Nanobody variants against the rhodanese domain of tRNA 2-selenouridine synthase

An isoleucine on a target helix was the most distinctive residue of this site, with aromatic side chains of the starting nanobody gathered around it and charged residues to either side. The target was the rhodanese domain of tRNA 2-selenouridine synthase from Escherichia coli O81, and the binder was a 116-residue VHH. All structures here were predicted, and every binding verdict was computed from them rather than measured.

Target sequence: LIADTPIIDVRAPIEFEQGAMPAAINLPLMNNDERAAVGICYKQQGSDAALALGHKLVAGEIRQQRIDAWRAACLQNPHGILCCARGGQRSHIVQRWLHDAGIDYPLVEGGYKALRQTAIQATI

Starting nanobody: QLQLVESGGGLVQAGGSLRLSCTASGSVSFEGWFRQGPGKEREFVAVIFIPGGRTYYVDSVKGRFTISRDNAKNTLYLQMNSLKSEDTAVYYCAAVAPSDLDRDYWGKGTRVTVSS

Backbone model:
Amino acid sequence: LIADTPIIDVRAPIEFEQGAMPAAINLPLMNNDERAAVGICYKQQGSDAALALGHKLVAGEIRQQRIDAWRAACLQNPHGILCCARGGQRSHIVQRWLHDAGIDYPLVEGGYKALRQTAIQATI
Amino acid sequence: QLQLVESGGGLVQAGGSLRLSCTASGSVSFEGWFRQGPGKEREFVAVIFIPGGRTYYVDSVKGRFTISRDNAKNTLYLQMNSLKSEDTAVYYCAAVAPSDLDRDYWGKGTRVTVSS
């Protein structure tokens, strides 16, 4: 069942704290401050500018440290899935970077909201 | 309620310098500078992350602008050197509340005009 499936949630920590699936662990693509900066950039300049800023913020040593953490979690949970917010961009970025690092790992289309709806239906 | 007050704008000749200031009335999780040129969208200029002091700049200002912060005064600065006519804009300080990453706060802006 989805409730027992390992979930790597790549949302910012405060998003995870506000609601997460029971089996999820939080390994964020962006920390809270990075997410805030990208969020303002999205509102002011749109999605392309926000994506570009995000890639500048999560780069170099920071990017490699996060890739290493995701790789370790994926190897320990070979039947798990990646999850992010509804738009899915963050999980797709993480999936791409894991693929480049030699790991193919699935993601949830529709993010946390889709998983929550499926879990609600399953408990009837 | 968090308030941000910018100052330091003015008229300056190309090649000149200005220093902008932004004083915040309370705690913030993010602080940065944006600008809006005539007929343009408001665009990112620079950000500083308070723990560790990591900074980032839009490419067009890198090497010319320096963002910094005085934590004792709760004041953000933007030192602008080698100013160009394309730097003419209203400059805004922006911040985000620590408890809500989608609640952003803005100053009223300070006008910078770079004459040739």

Numbering runs sequentially along each chain and follows no antibody scheme. That isoleucine, target I40, was contacted by binder F30, F34, V96, D104 and W106. Binder F49 lay across target D33, E34, A37 and L57, while binder R54, D59, D102 and D104 formed salt bridges with target E34, K56, R35 and K43, respectively. Each candidate was made from the baseline, meaning the best design up to that point.

1. With S29→A in place, the target was predicted to be engaged about as well as by the baseline. This CDR1 serine only grazed target D33, and alanine did the same, so the hydroxyl apparently contributed little in this setting. Among shifts elsewhere, target K56 traded its salt bridge with binder D59 for a hydrogen bond with binder Y56. The starting design remained the baseline.

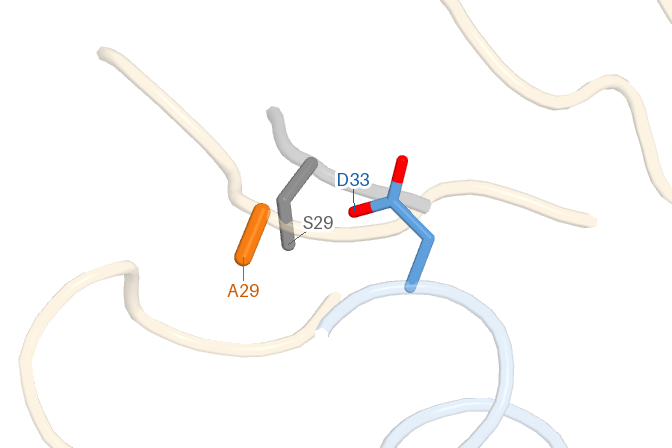
S29→A beside target D33, with the old side chain in gray, the new one in orange and the target residue in blue. In every panel, a dashed line is a polar contact in that particular model; the description keeps to bonds found in a majority of the models.

2. The P51→Y candidate was set against the baseline, and its computed binding was essentially indistinguishable. Neither proline nor tyrosine at this CDR2 position made a lasting contact with the target, which suggests that the aromatic ring found no surface to cover. The mutation was not kept.

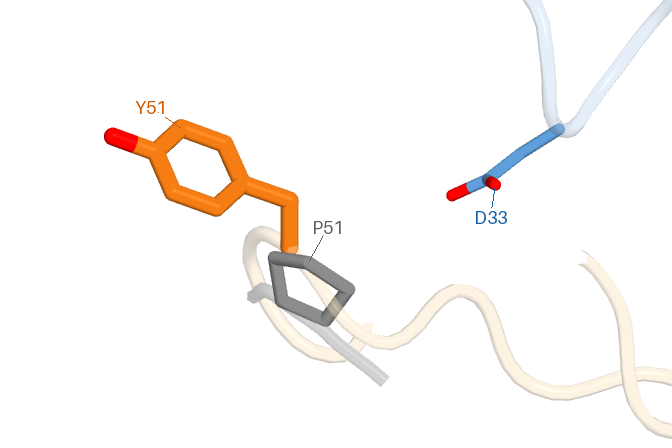
P51→Y, shown with target D33.

3. The L101→M candidate's predicted engagement likely remained steady. Leucine in CDR3 rested against target I14, N32 and R35, and methionine kept I14 and N32 while exchanging R35 for D33. Elsewhere, binder S29 gained a hydrogen bond to target D33, binder D102 lost its backbone hydrogen bond to target K43, and binder V96 left target I40. These trades may have roughly cancelled, and leucine stayed.

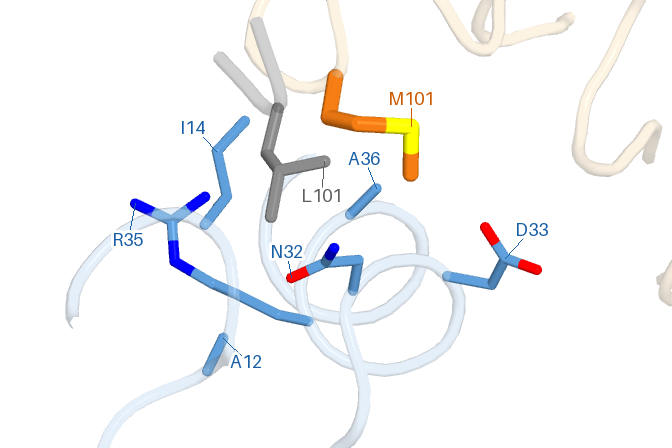
L101→M among target residues including I14, N32, D33 and R35.

4. With S29→F, the nanobody was predicted to engage the target worse than the baseline did. Where serine had brushed target D33, phenylalanine leaned on target N32, and the salt bridge between binder D59 and target K56 disappeared. A bulky hydrophobic ring probably suited this polar end of the helix poorly, despite making a new contact. It was dropped.

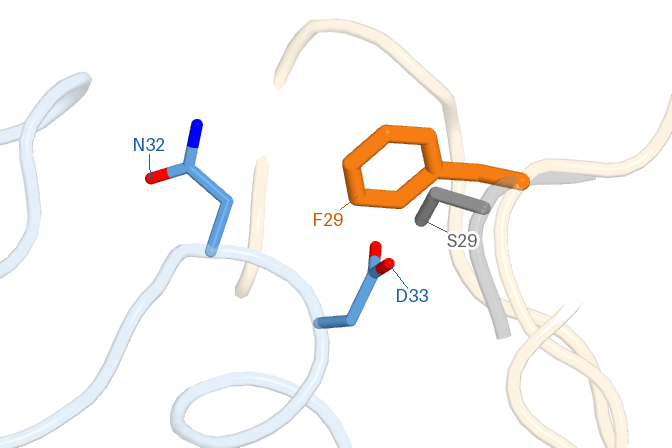
S29→F with target N32 and D33.

5. Compared with the baseline, P98→T showed no clear difference in modelled binding. Proline and threonine at this CDR3 position both made only glancing contact with target I14. Binder F34 picked up packing against target C41, and binder R54 against target E34, without evident benefit. The baseline was unchanged.

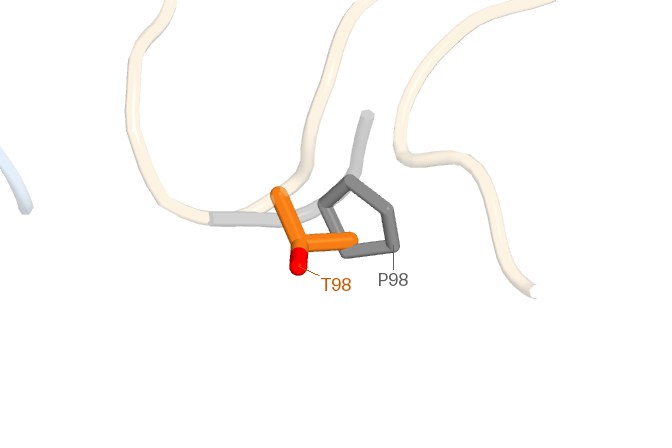
P98→T, with no target residue near enough to be drawn.

6. Engagement by the D104→S candidate likely held steady, according to the prediction. The CDR3 aspartate had touched target I40 and formed a salt bridge with target K43, whereas serine kept only the I40 contact. Surface salt bridges often yield little net energy because both charges are already well solvated by water, which may be why this one seemed dispensable. Aspartate was retained.

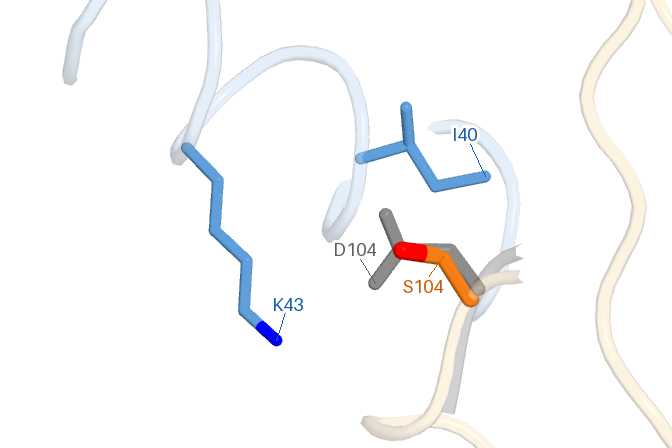
D104→S with target I40 and K43.

7. With F49→K in place, predicted engagement was far worse than the baseline's. Phenylalanine had spanned target D33, E34, A37 and L57, but the lysine variant could not be placed reliably on the target, so it offered no contacts to interpret. Lysine might look attractive beside those acidic residues, yet the likely need here was a broad nonpolar face over A37 and L57. The mutation was rejected.

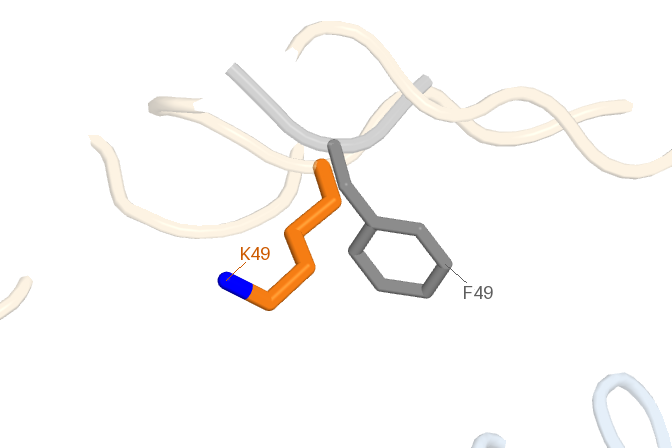
F49→K, with the old binder laid onto the new pose and no target residue close enough to be drawn.

8. The F30→V candidate was set against the baseline, and its predicted binding was superior. The CDR1 phenylalanine had lain on target A36, A37 and I40, while valine sat against target D33. Binder S29 gained a hydrogen bond to D33 and binder F34 reached target C41, although binder L101 left target R35 and binder D102 lost its backbone hydrogen bond to target K43. The smaller side chain plausibly let the loop settle more comfortably against the helix. This candidate became the baseline.

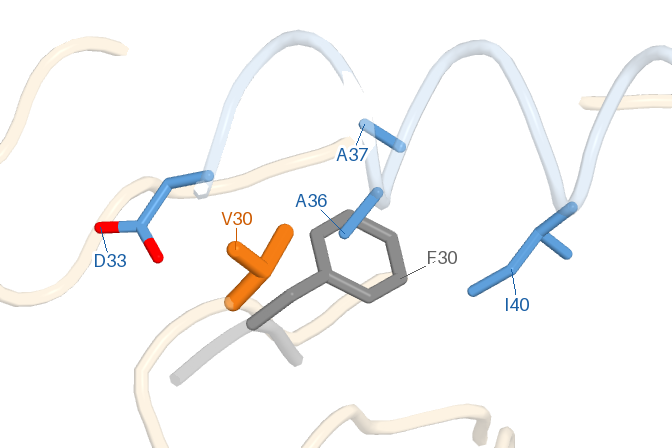
F30→V alongside target D33, A36, A37 and I40.

9. The P51→R candidate's modelled engagement likely intensified. Proline had skimmed target D33 in this baseline, and arginine held no persistent target contact, so the contacts did not explain the gain. Longer-range attraction to the acidic target D33 and E34 was one possibility, consistent with uncharged tyrosine having made no difference earlier. R51 was carried forward with V30.

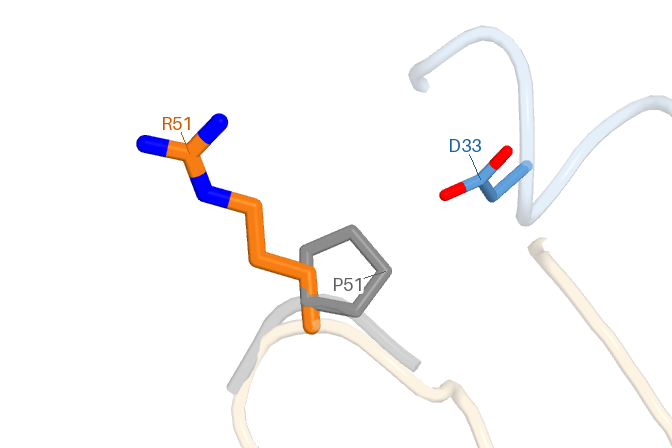
P51→R, shown with target D33.

10. With S29→A made on this newer baseline, the target was predicted to be engaged less well. Serine now had a hydrogen bond to target D33, which alanine reduced to a faint touch. Gains elsewhere, including a salt bridge from binder R51 to D33, evidently did not compensate. The contrast with candidate 1 suggests that the hydroxyl mattered once the loop was positioned to use it, so a neutral result need not transfer between backgrounds. Serine stayed.

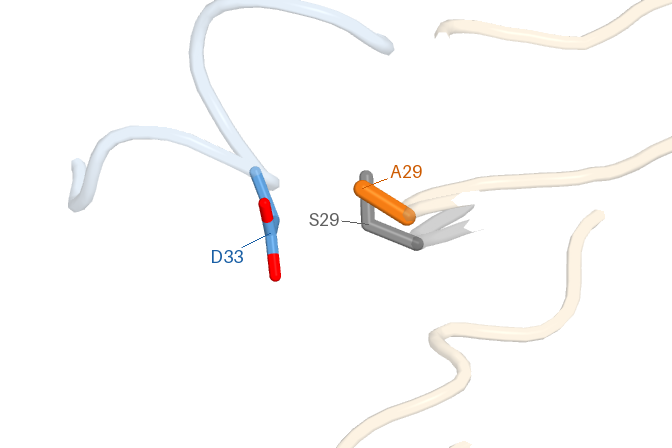
S29→A next to target D33.

11. When V28→T was compared with the baseline, computed binding came out about the same. Neither side chain at this CDR1 position held a stable contact with the target, and threonine is close to valine in shape. The backbone hydrogen bond between binder D102 and target K43 returned without a noticeable advantage. The mutation was not adopted.

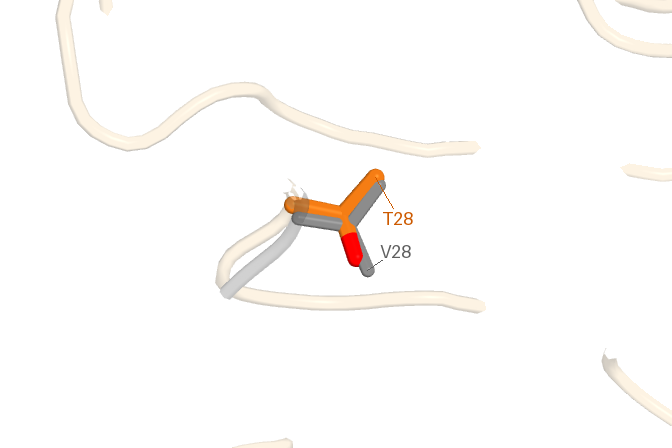
V28→T, with no target residue within drawing range.

12. The G52→D candidate's predicted engagement likely strengthened, though only slightly. Neither glycine nor aspartate at this CDR2 position was in regular contact with the target, and no other contacts changed, leaving the gain unexplained. An effect on the loop's own conformation was conceivable. D52 joined V30 and R51 in the baseline.

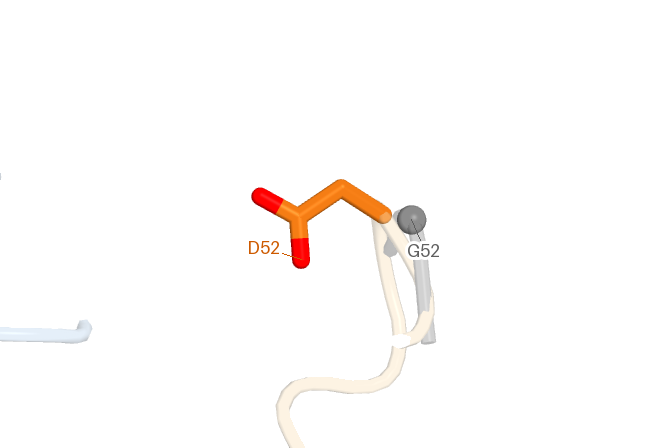
G52→D, with no target residue close enough to appear.

13. With F49→I in place, modelled engagement was worse than the baseline's. Isoleucine kept target D33 but gave up E34, A37 and L57. The surroundings rearranged too: binder V30 reached target A37, binder R54 left target I62 while adding contacts with target E34 and the L57 backbone, and binder F44 lost target L53. Taken with the lysine result, this implied that hydrophobicity alone was insufficient and that the ring's reach and flat shape mattered. Phenylalanine was kept.

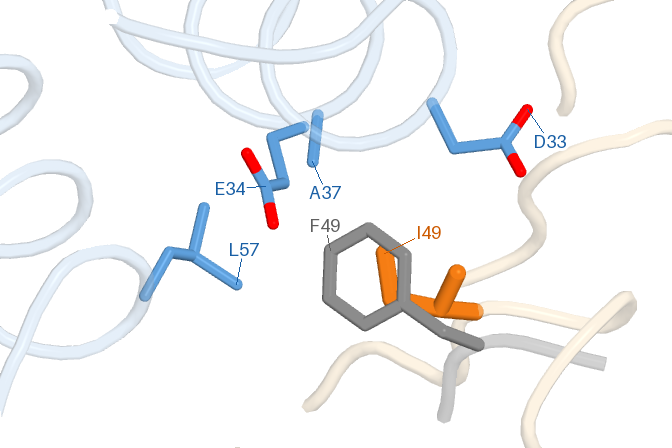
F49→I with target D33, E34, A37 and L57.

14. Set against the baseline, V30→K was far inferior in predicted binding. Valine had nestled against target D33, whereas the lysine variant gave no trustworthy bound arrangement. A long, charged side chain was probably hard to accommodate so close to the nonpolar stretch of the helix, even with an aspartate nearby. The baseline stood.

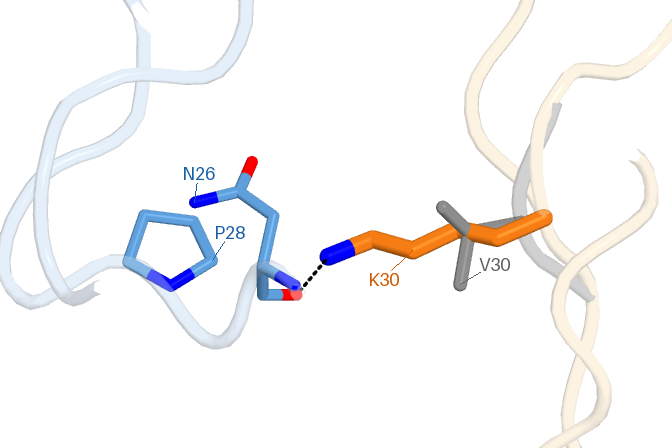
V30→K, with the old binder laid onto the new pose and target N26 and P28 drawn.

15. The V30→H candidate's computed engagement likely faded. Histidine exchanged valine's contact with target D33 for target A36 and A37, much where the original phenylalanine had lain. Added contacts from binder R42 to target Q44, and from binder R54 to target E34 and L57, did not rescue it. Phenylalanine, lysine and histidine all ranked below valine, pointing to a preference for a compact side chain. Valine stayed.

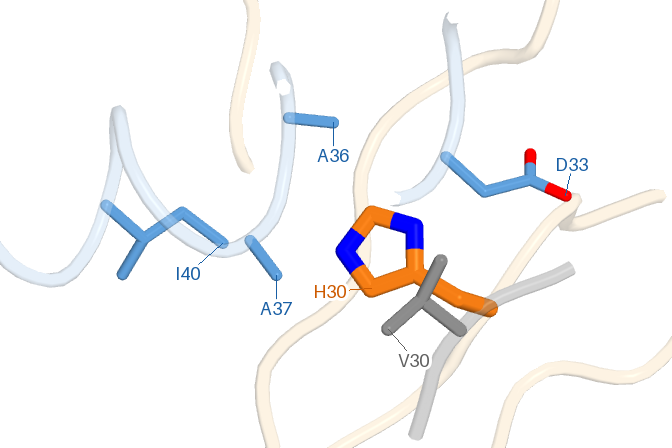
V30→H alongside target D33, A36, A37 and I40.

The best design overall was candidate 12, carrying F30→V/P51→R/G52→D. It was predicted to bind far better than the starting nanobody, and its interface was modelled with confidence.

Final sequence: QLQLVESGGGLVQAGGSLRLSCTASGSVSVEGWFRQGPGKEREFVAVIFIRDGRTYYVDSVKGRFTISRDNAKNTLYLQMNSLKSEDTAVYYCAAVAPSDLDRDYWGKGTRVTVSS

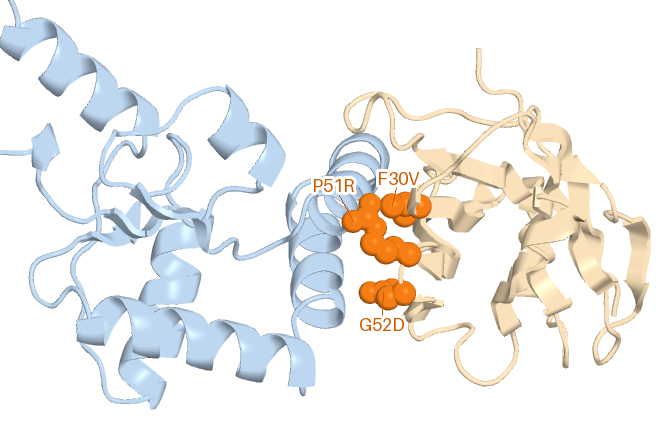
The whole final complex, with the target in pale blue, the binder in pale orange and the side chains that differ from the start as orange spheres.

For this target, the predictions favored an aromatic ring at binder position 49 covering target D33, E34, A37 and L57, a small nonpolar residue at 30, and a serine at 29 able to hydrogen-bond to D33. Arginine at binder 51 and, marginally, aspartate at 52 were also favored, though neither held a direct contact.

The rest of the modelled interface rested on binder F34 and W106 around target I40 and Q44, binder F44 at target Q45 and L53, and binder Y56 on target K56 and L57. Binder R54, D59 and D102 supplied complementary charges for target E34, K56 and R35. None of those binder positions was mutated, so their importance was inferred from contacts alone. Binder positions 28, 98, 101 and 104 tolerated the substitutions tried.

The predictions argued against bulky rings at binder 29 or 30, against trading the ring at 49 for a shorter branched side chain, and most strongly against lysine at 30 or 49, however inviting the target's nearby acidic residues looked.